Mutations in an antibody Fv designed against a Succinivibrio LprI family protein

The target is a Succinivibrio protein of the LprI family of lysozyme inhibitors, possibly a single domain of it. The site considered is mostly helical and includes a short loop.

Target: MKTKLSWIFILCFLFQSYALADADDDFKQCSLLAEDDFALSECYNSAISAYEKRVMSALNDILNADIEDSYKMDLKNSHRAWINYKEMTSKVIYSAQDGIAASVISSDFILKTTKQHALILEDLKKTLGLL

Starting Fv: VH: EVQLQESGPSLVKPSQTLSLTCSVTGDSITFYAWSWIRKFPGNKLEYMGYIDFDGDTDYHPSLKSRISITRDTSKNQYYLQLNSVTTEDTATYYCASTTRNVWGAGTTVTVSS VL: DIVLTQSPATLSVTPGDSVSLSCRASQSVRKILHWYQQKSHESPRLLIKYTSIRESGIPSRFSGSGSGTDFTLSINSVETEDFGMYFCQQDYTWPPTFGGGTKLEIK

Computed backbone of the complex, before any changes:
Amino acid sequence: MKTKLSWIFILCFLFQSYALADADDDFKQCSLLAEDDFALSECYNSAISAYEKRVMSALNDILNADIEDSYKMDLKNSHRAWINYKEMTSKVIYSAQDGIAASVISSDFILKTTKQHALILEDLKKTLGLL
Amino acid sequence: EVQLQESGPSLVKPSQTLSLTCSVTGDSITFYAWSWIRKFPGNKLEYMGYIDFDGDTDYHPSLKSRISITRDTSKNQYYLQLNSVTTEDTATYYCASTTRNVWGAGTTVTVSS
Amino acid sequence: DIVLTQSPATLSVTPGDSVSLSCRASQSVRKILHWYQQKSHESPRLLIKYTSIRESGIPSRFSGSGSGTDFTLSINSVETEDFGMYFCQQDYTWPPTFGGGTKLEIK
């Protein structure tokens, strides 16, 4: 009885973990095939661009919606703060490190924060009923 | 890929307003910041200002009283207006995005009687 | 404004020579300094970002170094396509500023 429930729980957990990684499969394959720093940089740029488009689509949908202007102003301020955070953190990384290490660390940071921002804005669209 | 193209007059008279257009393809101007940069005779470069994703602007302090950067998101274009020009405003004008690392080809504007 | 002073104003070299271009900032810009190349009748092209990071597609003969106020662009074995203007640029402090440029020309 308990052993069956433990196996079901473990399977559900594993499926959730695997599903969370699916959005990044193209980046993972690209990065595994990259033969040099230029190829790896292109993998990061492509993935970042994809999430930036999702950020922009979600942001514009909310800003163009029939909702209160004060809400739109707060959203614009929040997005500007995120841009500033992203840019300032990148400058810190480049100031603290040299060469390839700084580039990889910065690109990975930008990819992760852009993905998270896209997901937050997309969830906000759902909360506002703008699907 | 992102491309930027400047357009506008090549000759402007002193005291008039210089008006330039930047046409952007391959990306939406509602994402990132978009800049105007000029190069004077003698190879001096000046960052003039930018328009941000939401239409907010910031300008070089020396130009603040006479510069305006605006946009039309439906045309995917942004604009430079520089009021009360003098011969010292003769330069090659570039639209650019340093975030996207793209520059237009530049347009040379001469301010002369 | 942060003033960037480039030296020398002109470098006359033969293809195959190795050269170093200097950029000095009036106050610290940490590592937030970039290098551009501009050939005749072209727009500026980013070569090196953040002191030492080559932009995609830039040949390995270009390298950058420095920190704070003193920065160097190095070209190992200059090729004929490398002749033109070189500018440093900072965006650590608003407004972004450019150096006066170094002209790399054939001897």
């Amino acid at each position: 009885m308990k052993t069956k429930l433990s196996w079901i729980f473990i399977l559900c957990f594993l499926f959730q973990s695997y599903a969370l990684a699916d959005a990044d499969d193209d980046f993972k394959q690209c990065s595994l095939l990259a033969e040099d720093d230029f190829a790896l940089s292109e993998c990061y740029n492509s993935a970042i661009s994809a999430y930036e488009k999702r950020v922009m689509s979600a942001l514009n949908d909310i800003l163009n919606a029939d909702i209160e202007d004060s809400y739109k102003m707060d959203l614009k301020n929040s997005h500007r703060a995120w841009i500033n955070y992203k840019e300032m953190t990148s400058k810190v990384i480049y100031s603290a490190q040299d060469g390839i290490a700084a580039s990889v660390i910065s690109s990975d940071f930008i990819l992760k924060t852009t993905k998270q921002h896209a997901l937050i804005l997309e969830d906000l669209k759902k909360t506002l009923g703008l699907l | 890929e992102v491309q930027l193209q400047e357009s506008g007059p090549s000759l402007v008279k002193p005291s008039q307003t210089l008006s330039l257009t930047c046409s952007v393809t391959g990306d939406s101007i509602t994402f990132y910041a978009w800049s105007w940069i000029r190069k004077f005779p003698g190879n001096k470069l000046e960052y003039m200002g930018y328009i941000d994703f939401d239409g907010d602007t910031d300008y070089h302090p020396s130009l603040k009283s006479r510069i305006s950067i605006t946009r039309d998101t439906s045309k995917n274009q942004y604009y430079l207006q520089l009021n009360s020009v003098t011969t010292e405003d003769t330069a090659t004008y570039y639209c650019a995005s340093t975030t996207r690392n793209v520059w237009g080809a530049g347009t040379t504007v001469t301010v002369s009687s | 404004d942060i003033v960037l002073t480039q030296s020398p104003a002109t470098l006359s070299v033969t293809p195959g020579d190795s050269v170093s271009l200097s950029c000095r900032a009036s106050q610290s810009v940490r590592k937030i300094l970039h290098w551009y190349q501009q050939k005749s009748h072209e727009s500026p092209r980013l070569l090196i970002k953040y002191t030492s990071i080559r932009e995609s597609g830039i040949p390995s003969r270009f390298s950058g170094s420095g920190s704070g106020t003193d920065f160097t662009l190095s070209i190992n074995s200059v090729e004929t396509e490398d002749f033109g203007m070189y500018f440093c640029q900072q965006d650590y402090t608003w407004p972004p500023t450019f150096g006066g440029g170094t002209k790399l020309e054939i001897k």

All structures and binding effects here come from prediction, not measurement. Numbering is sequential along each chain, and antibody residues are marked heavy or light. Each candidate is compared with the parent sequence, the best design so far. The starting Fv has no reliable modelled position on the target.

(1) Heavy Asp52 to Leu, light Arg30 to Gly and light Asp91 to Phe: probably a worse binder, by prediction. Three charges are removed, but neither candidate nor parent docks reliably, so no contacts explain the result.

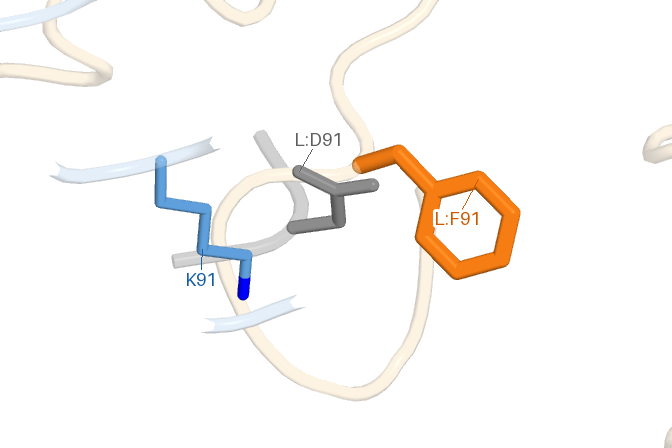
Light Asp91 to Phe beside target Lys91, with the old side chain gray, the new one orange and target residues blue. In every panel, a dashed line is a polar contact in that particular model; the text counts only contacts that most of the models share.

(2) With heavy Thr30 to Val, heavy Tyr32 to Arg and light Arg54 to Lys, predicted binding comes out weaker than for the parent sequence. Placement remains uncertain, leaving the cause unknown.

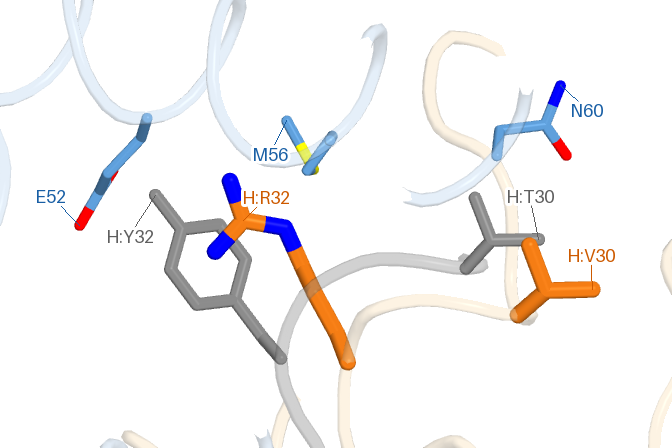
Heavy Tyr32 to Arg and Thr30 to Val, with target Glu52, Met56 and Asn60.

(3) For heavy Phe31 to Tyr, heavy Phe53 to Ile and light Ile32 to Leu, affinity is estimated to be lower than the parent's. Again there is no dependable interface to interpret, and the starting sequence stays.

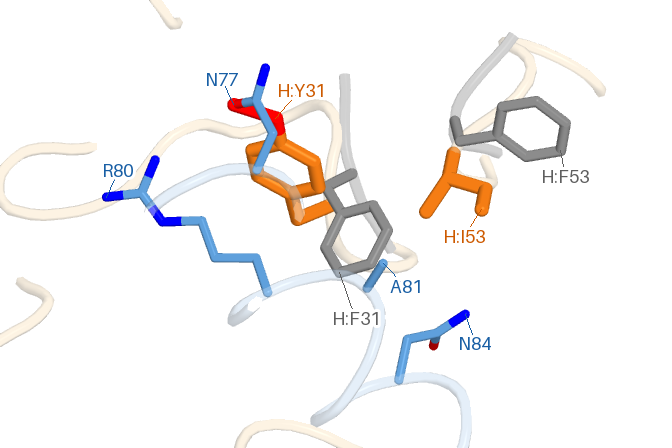
Heavy Phe31 to Tyr and Phe53 to Ile, with the old binder laid onto the new pose near target Asn77, Arg80, Ala81 and Asn84.

(4) Predicted affinity following heavy Phe31 to Ile, heavy Thr99 to Arg and light Ile53 to Val turns out higher. A defined interface appears. Heavy Ile31 rests against target Met56, a hydrophobic match, and light Val53 against target Gly99 and Ser103. Heavy Arg99 forms a salt bridge with target Glu87, although the like-charged target Lys86 is close. No single mutation can be credited, and all three enter the parent sequence.

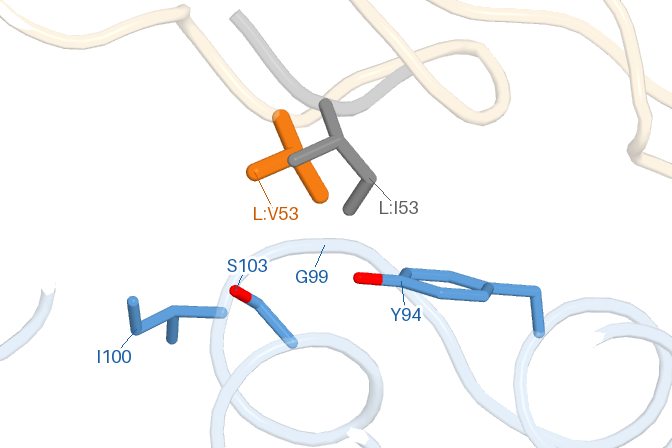
Light Ile53 to Val, with target Tyr94, Gly99, Ile100 and Ser103.

(5) Heavy Phe53 to His, light Val53 to Phe and light Glu55 to Arg: predicted to be a much worse binder. In the parent, heavy Phe53 lies against target His79, Arg80 and Ile83, while light Glu55 only grazes target Phe38. The candidate has no reliable placement. Histidine may be too polar for the first surface, or phenylalanine too bulky beside target Gly99.

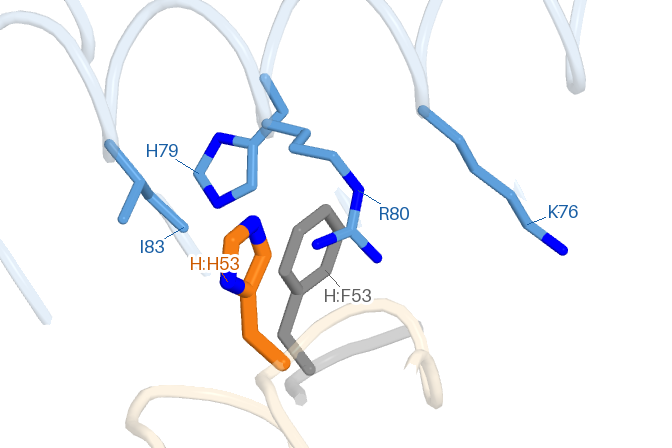
Heavy Phe53 to His, laid onto the earlier design's pose, with target Lys76, His79, Arg80 and Ile83.

(6) With heavy Tyr32 to Phe, Phe53 to Tyr and Asp56 to Lys, modelled binding comes out far weaker. Heavy position 32 loses the hydroxyl available for its hydrogen bond to target Glu52, and position 53 gains one on a packed ring. Lysine replaces a salt-bridge partner of target Arg80 with a like charge, plausibly contributing to the loss of a defined pose.

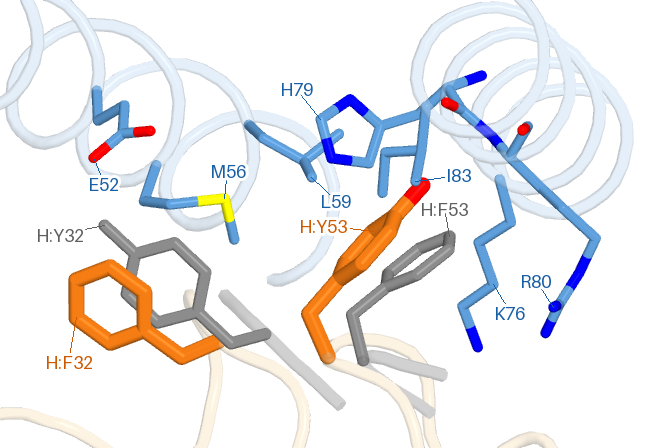
Heavy Phe53 to Tyr and Tyr32 to Phe, laid onto the earlier design's pose, with target residues including Glu52, His79, Arg80 and Ile83.

(7) For heavy Thr30 to Asp and light Ser56 to Gly, estimated affinity is close to the parent's. Their respective hydrogen bonds to target Asn60 and Glu42 fade to marginal contacts, while heavy Asp54 gains packing against target Lys76. These changes may offset one another. Neither mutation is kept.

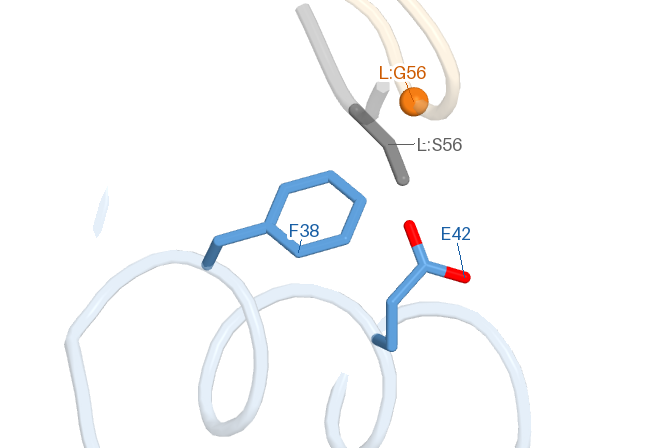
Light Ser56 to Gly, with target Phe38 and Glu42.

(8) Computed affinity following heavy Arg99 to Pro and light Tyr50 to Met turns out far lower, and the pose becomes uncertain. Proline cannot make the salt bridge to target Glu87 and may distort the loop. Methionine lacks the flat ring that light Tyr50 sets against target Tyr94. Either change could be responsible.

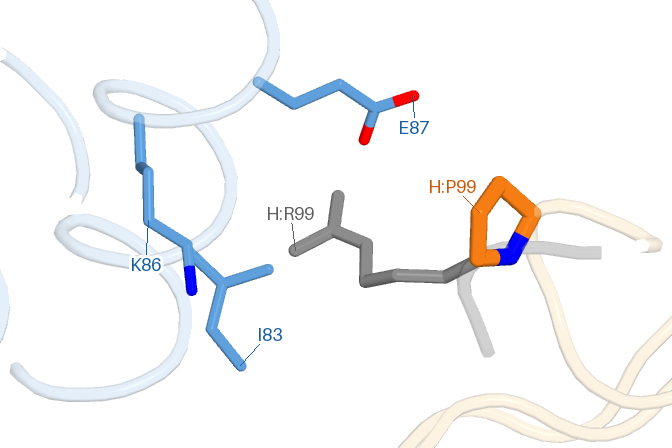
Heavy Arg99 to Pro, laid onto the earlier design's pose, with target Ile83, Lys86 and Glu87.

(9) Heavy Asp54 to Glu, Asp56 to Gln and Arg99 to Ile: expected to be a much worse binder. Both aspartates pair with target Arg80 in the parent; one is now lengthened and the other neutralized. The partner of target Glu87 also disappears. Disturbing three salt bridges together may explain why the candidate no longer docks reliably.

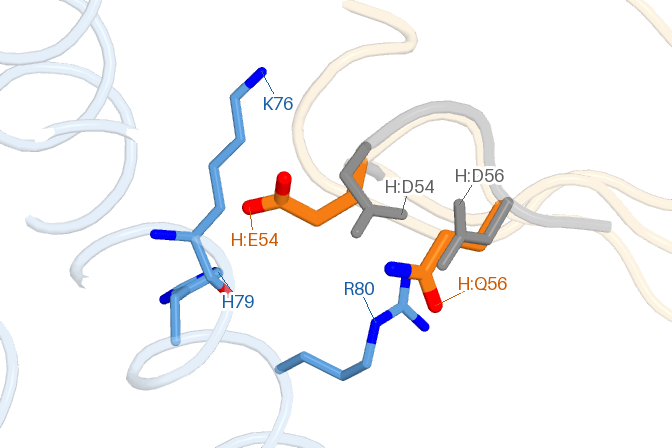
Heavy Asp54 to Glu and Asp56 to Gln, laid onto the earlier design's pose, with target Lys76, His79 and Arg80.

(10) With light Tyr50 to Trp, Ser56 to Val and Asp91 to Gly, predicted binding comes out far weaker, without a dependable pose. Tryptophan may fit poorly against target Tyr94, and valine cannot reproduce the hydrogen bond to target Glu42. Light Asp91 bonds to target Lys91 through its backbone, which glycine retains but may loosen.

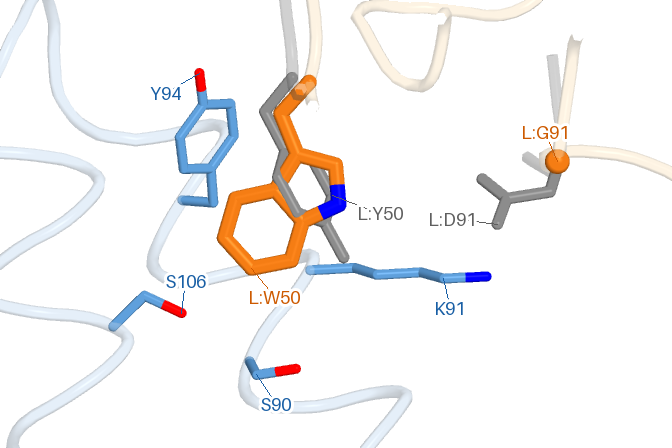
Light Tyr50 to Trp and Asp91 to Gly, with target Ser90, Lys91, Tyr94 and Ser106.

(11) For heavy Asp56 to Lys, light Ile32 to Asp and light Ser56 to His, affinity is estimated to be lower, and placement is uncertain. Lysine again risks repelling target Arg80. Aspartate gives up the nonpolar surface that light Ile32 presents to target Lys91, and histidine may crowd target Glu42. The parent remains candidate 4.

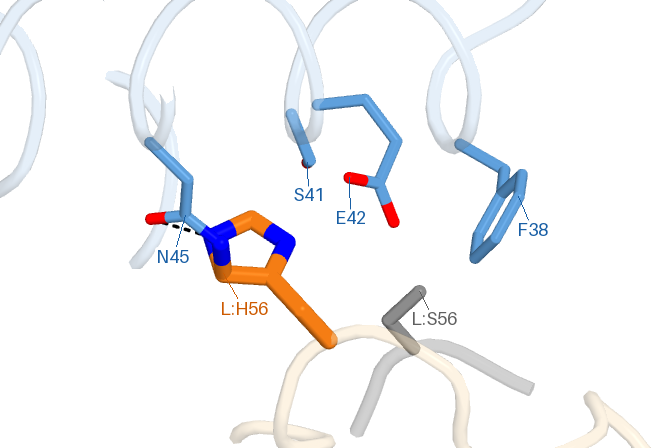
Light Ser56 to His, with target Phe38, Ser41, Glu42 and Asn45.

(12) Predicted affinity following heavy Tyr32 to Gly, heavy Thr57 to Ala and light Ser52 to Asn turns out higher. Light Asn52 keeps the serine's hydrogen bond to the target Gly99 backbone and adds packing and a hydrogen bond with target Asp98. Heavy Gly32 gives up contact with target Glu52, so the tyrosine is dispensable here. Heavy Arg99 switches from target Glu87 to Glu52, away from Lys86, perhaps using the vacated space. Heavy position 57 makes no lasting contact either way.

Elsewhere, heavy Phe53 gains target Leu59 and light Val53 gains target Tyr94, while light Arg30 leaves target Ser95. All three mutations are carried forward.

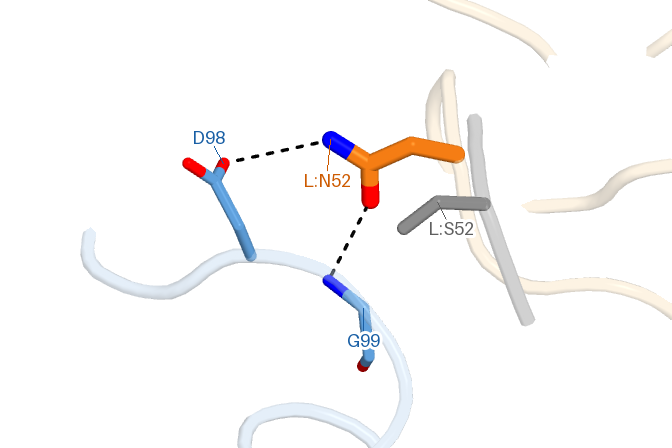
Light Ser52 to Asn, with target Asp98 and Gly99.

(13) Heavy Thr30 to Asp and light Val29 to Ile: probably a better binder, by prediction. Thr30 now only brushes target Met56 and Asn60, whereas aspartate hydrogen-bonds to Asn60. It makes no such bond in candidate 7, so its value appears to depend on context. Light position 29 has no steady target contact before or after, though light Tyr50 gains packing against target Lys91. Both mutations are kept.

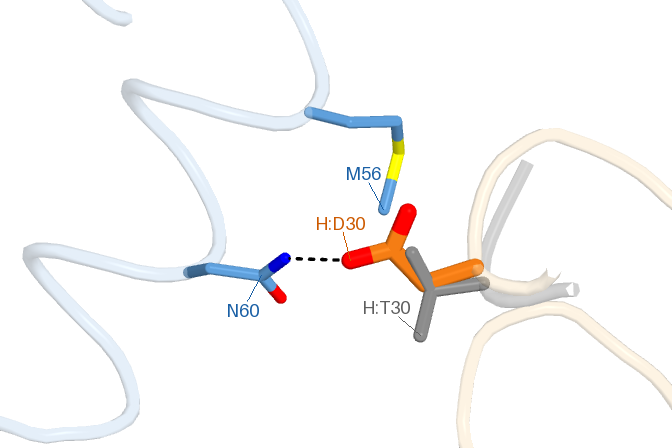
Heavy Thr30 to Asp, with target Met56 and Asn60.

(14) With heavy Ala33 to Ser, Asp52 to Thr and Asp56 to Glu, modelled binding comes out stronger. Two salt bridges to target Arg80 are lost: heavy Thr52 makes no steady contact, and heavy Glu56 only grazes it. Heavy position 33 stays off the target, while heavy Phe53 gains packing against target Lys76. The contacts do not clearly explain the gain, but suggest that heavy Asp54 suffices as the partner of target Arg80. This becomes the parent sequence.

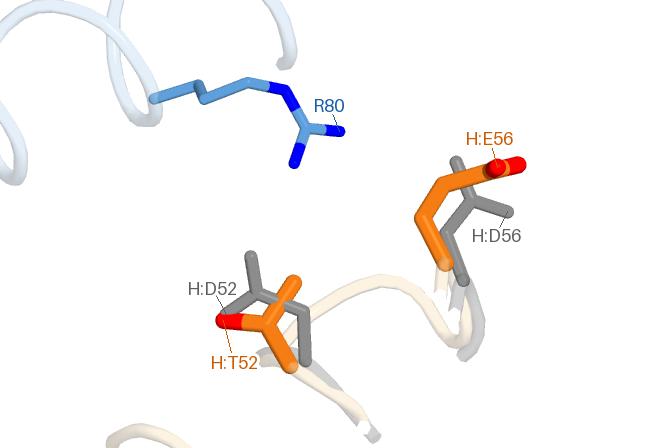
Heavy Asp56 to Glu and Asp52 to Thr, with target Arg80.

(15) For heavy Phe53 to His, heavy Asp54 to Phe and light Val53 to Thr, estimated affinity is far lower, and reliable docking is lost. The remaining salt bridge to target Arg80 is removed. Polar groups also enter the surfaces that heavy Phe53 and light Val53 pack against, around target Ile83 and Tyr94 respectively. Any of these could contribute.

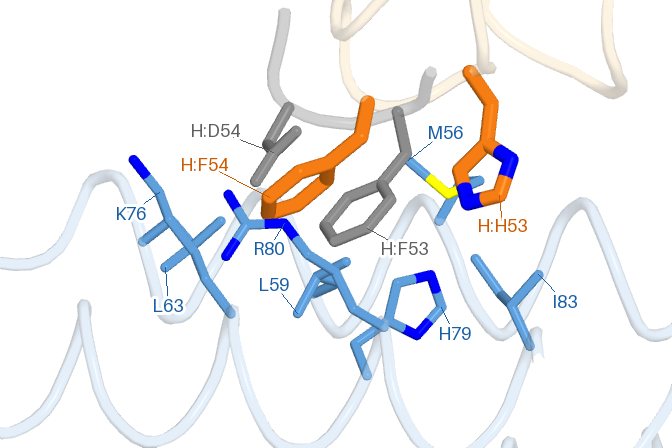
Heavy Phe53 to His and Asp54 to Phe, laid onto the earlier design's pose, with target residues including Leu59, Lys76, His79, Arg80 and Ile83.

The best design overall is candidate 14, which accumulates the mutations of candidates 4, 12, 13 and 14. It is predicted to bind far better than the starting Fv, with moderate confidence in its interface.

Final Fv: VH: EVQLQESGPSLVKPSQTLSLTCSVTGDSIDIGSWSWIRKFPGNKLEYMGYITFDGEADYHPSLKSRISITRDTSKNQYYLQLNSVTTEDTATYYCASTRRNVWGAGTTVTVSS VL: DIVLTQSPATLSVTPGDSVSLSCRASQSIRKILHWYQQKSHESPRLLIKYTNVRESGIPSRFSGSGSGTDFTLSINSVETEDFGMYFCQQDYTWPPTFGGGTKLEIK

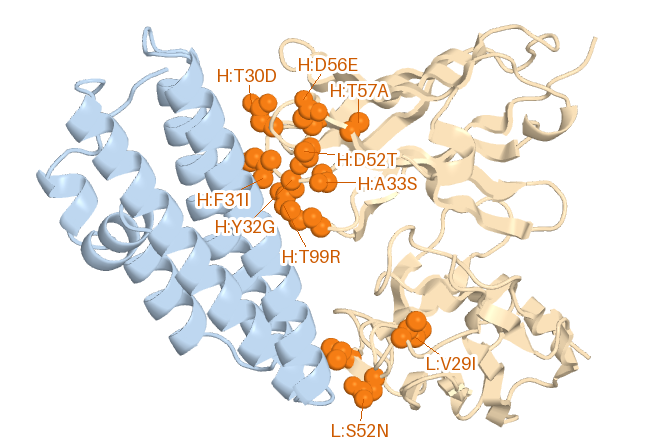
The final complex, with the target pale blue, the binder pale orange and side chains that differ from the start as orange spheres.

On the heavy chain, the predictions favor Phe53 against target Leu59, Lys76, His79, Arg80 and Ile83, and aliphatic Ile31 against target Glu52, Lys53 and Met56. Around this packing, they favor a short acid at heavy 54 for target Arg80, arginine at heavy 99 for target Glu52, and a hydrogen-bonding aspartate at heavy 30 for target Asn60.

On the light chain, they favor Tyr50 against target Lys91 and Tyr94, nonpolar Ile32 against target Lys91, and compact Val53 against target Tyr94 and Gly99. The target loop suits polar partners: light Asn52 bonds to Asp98 and the Gly99 backbone, while light Lys31, never varied, pairs with Asp98 and bonds to the backbone of Tyr94 and Gln97. Small light Ser56 rests against target Phe38, and the light Asp91 backbone bonds to target Lys91.

The predictions disfavor lysine at heavy 56, near target Arg80, and replacement of heavy Phe53, Asp54 or Arg99, or of light Tyr50. Because every candidate combines mutations, these preferences remain inferences.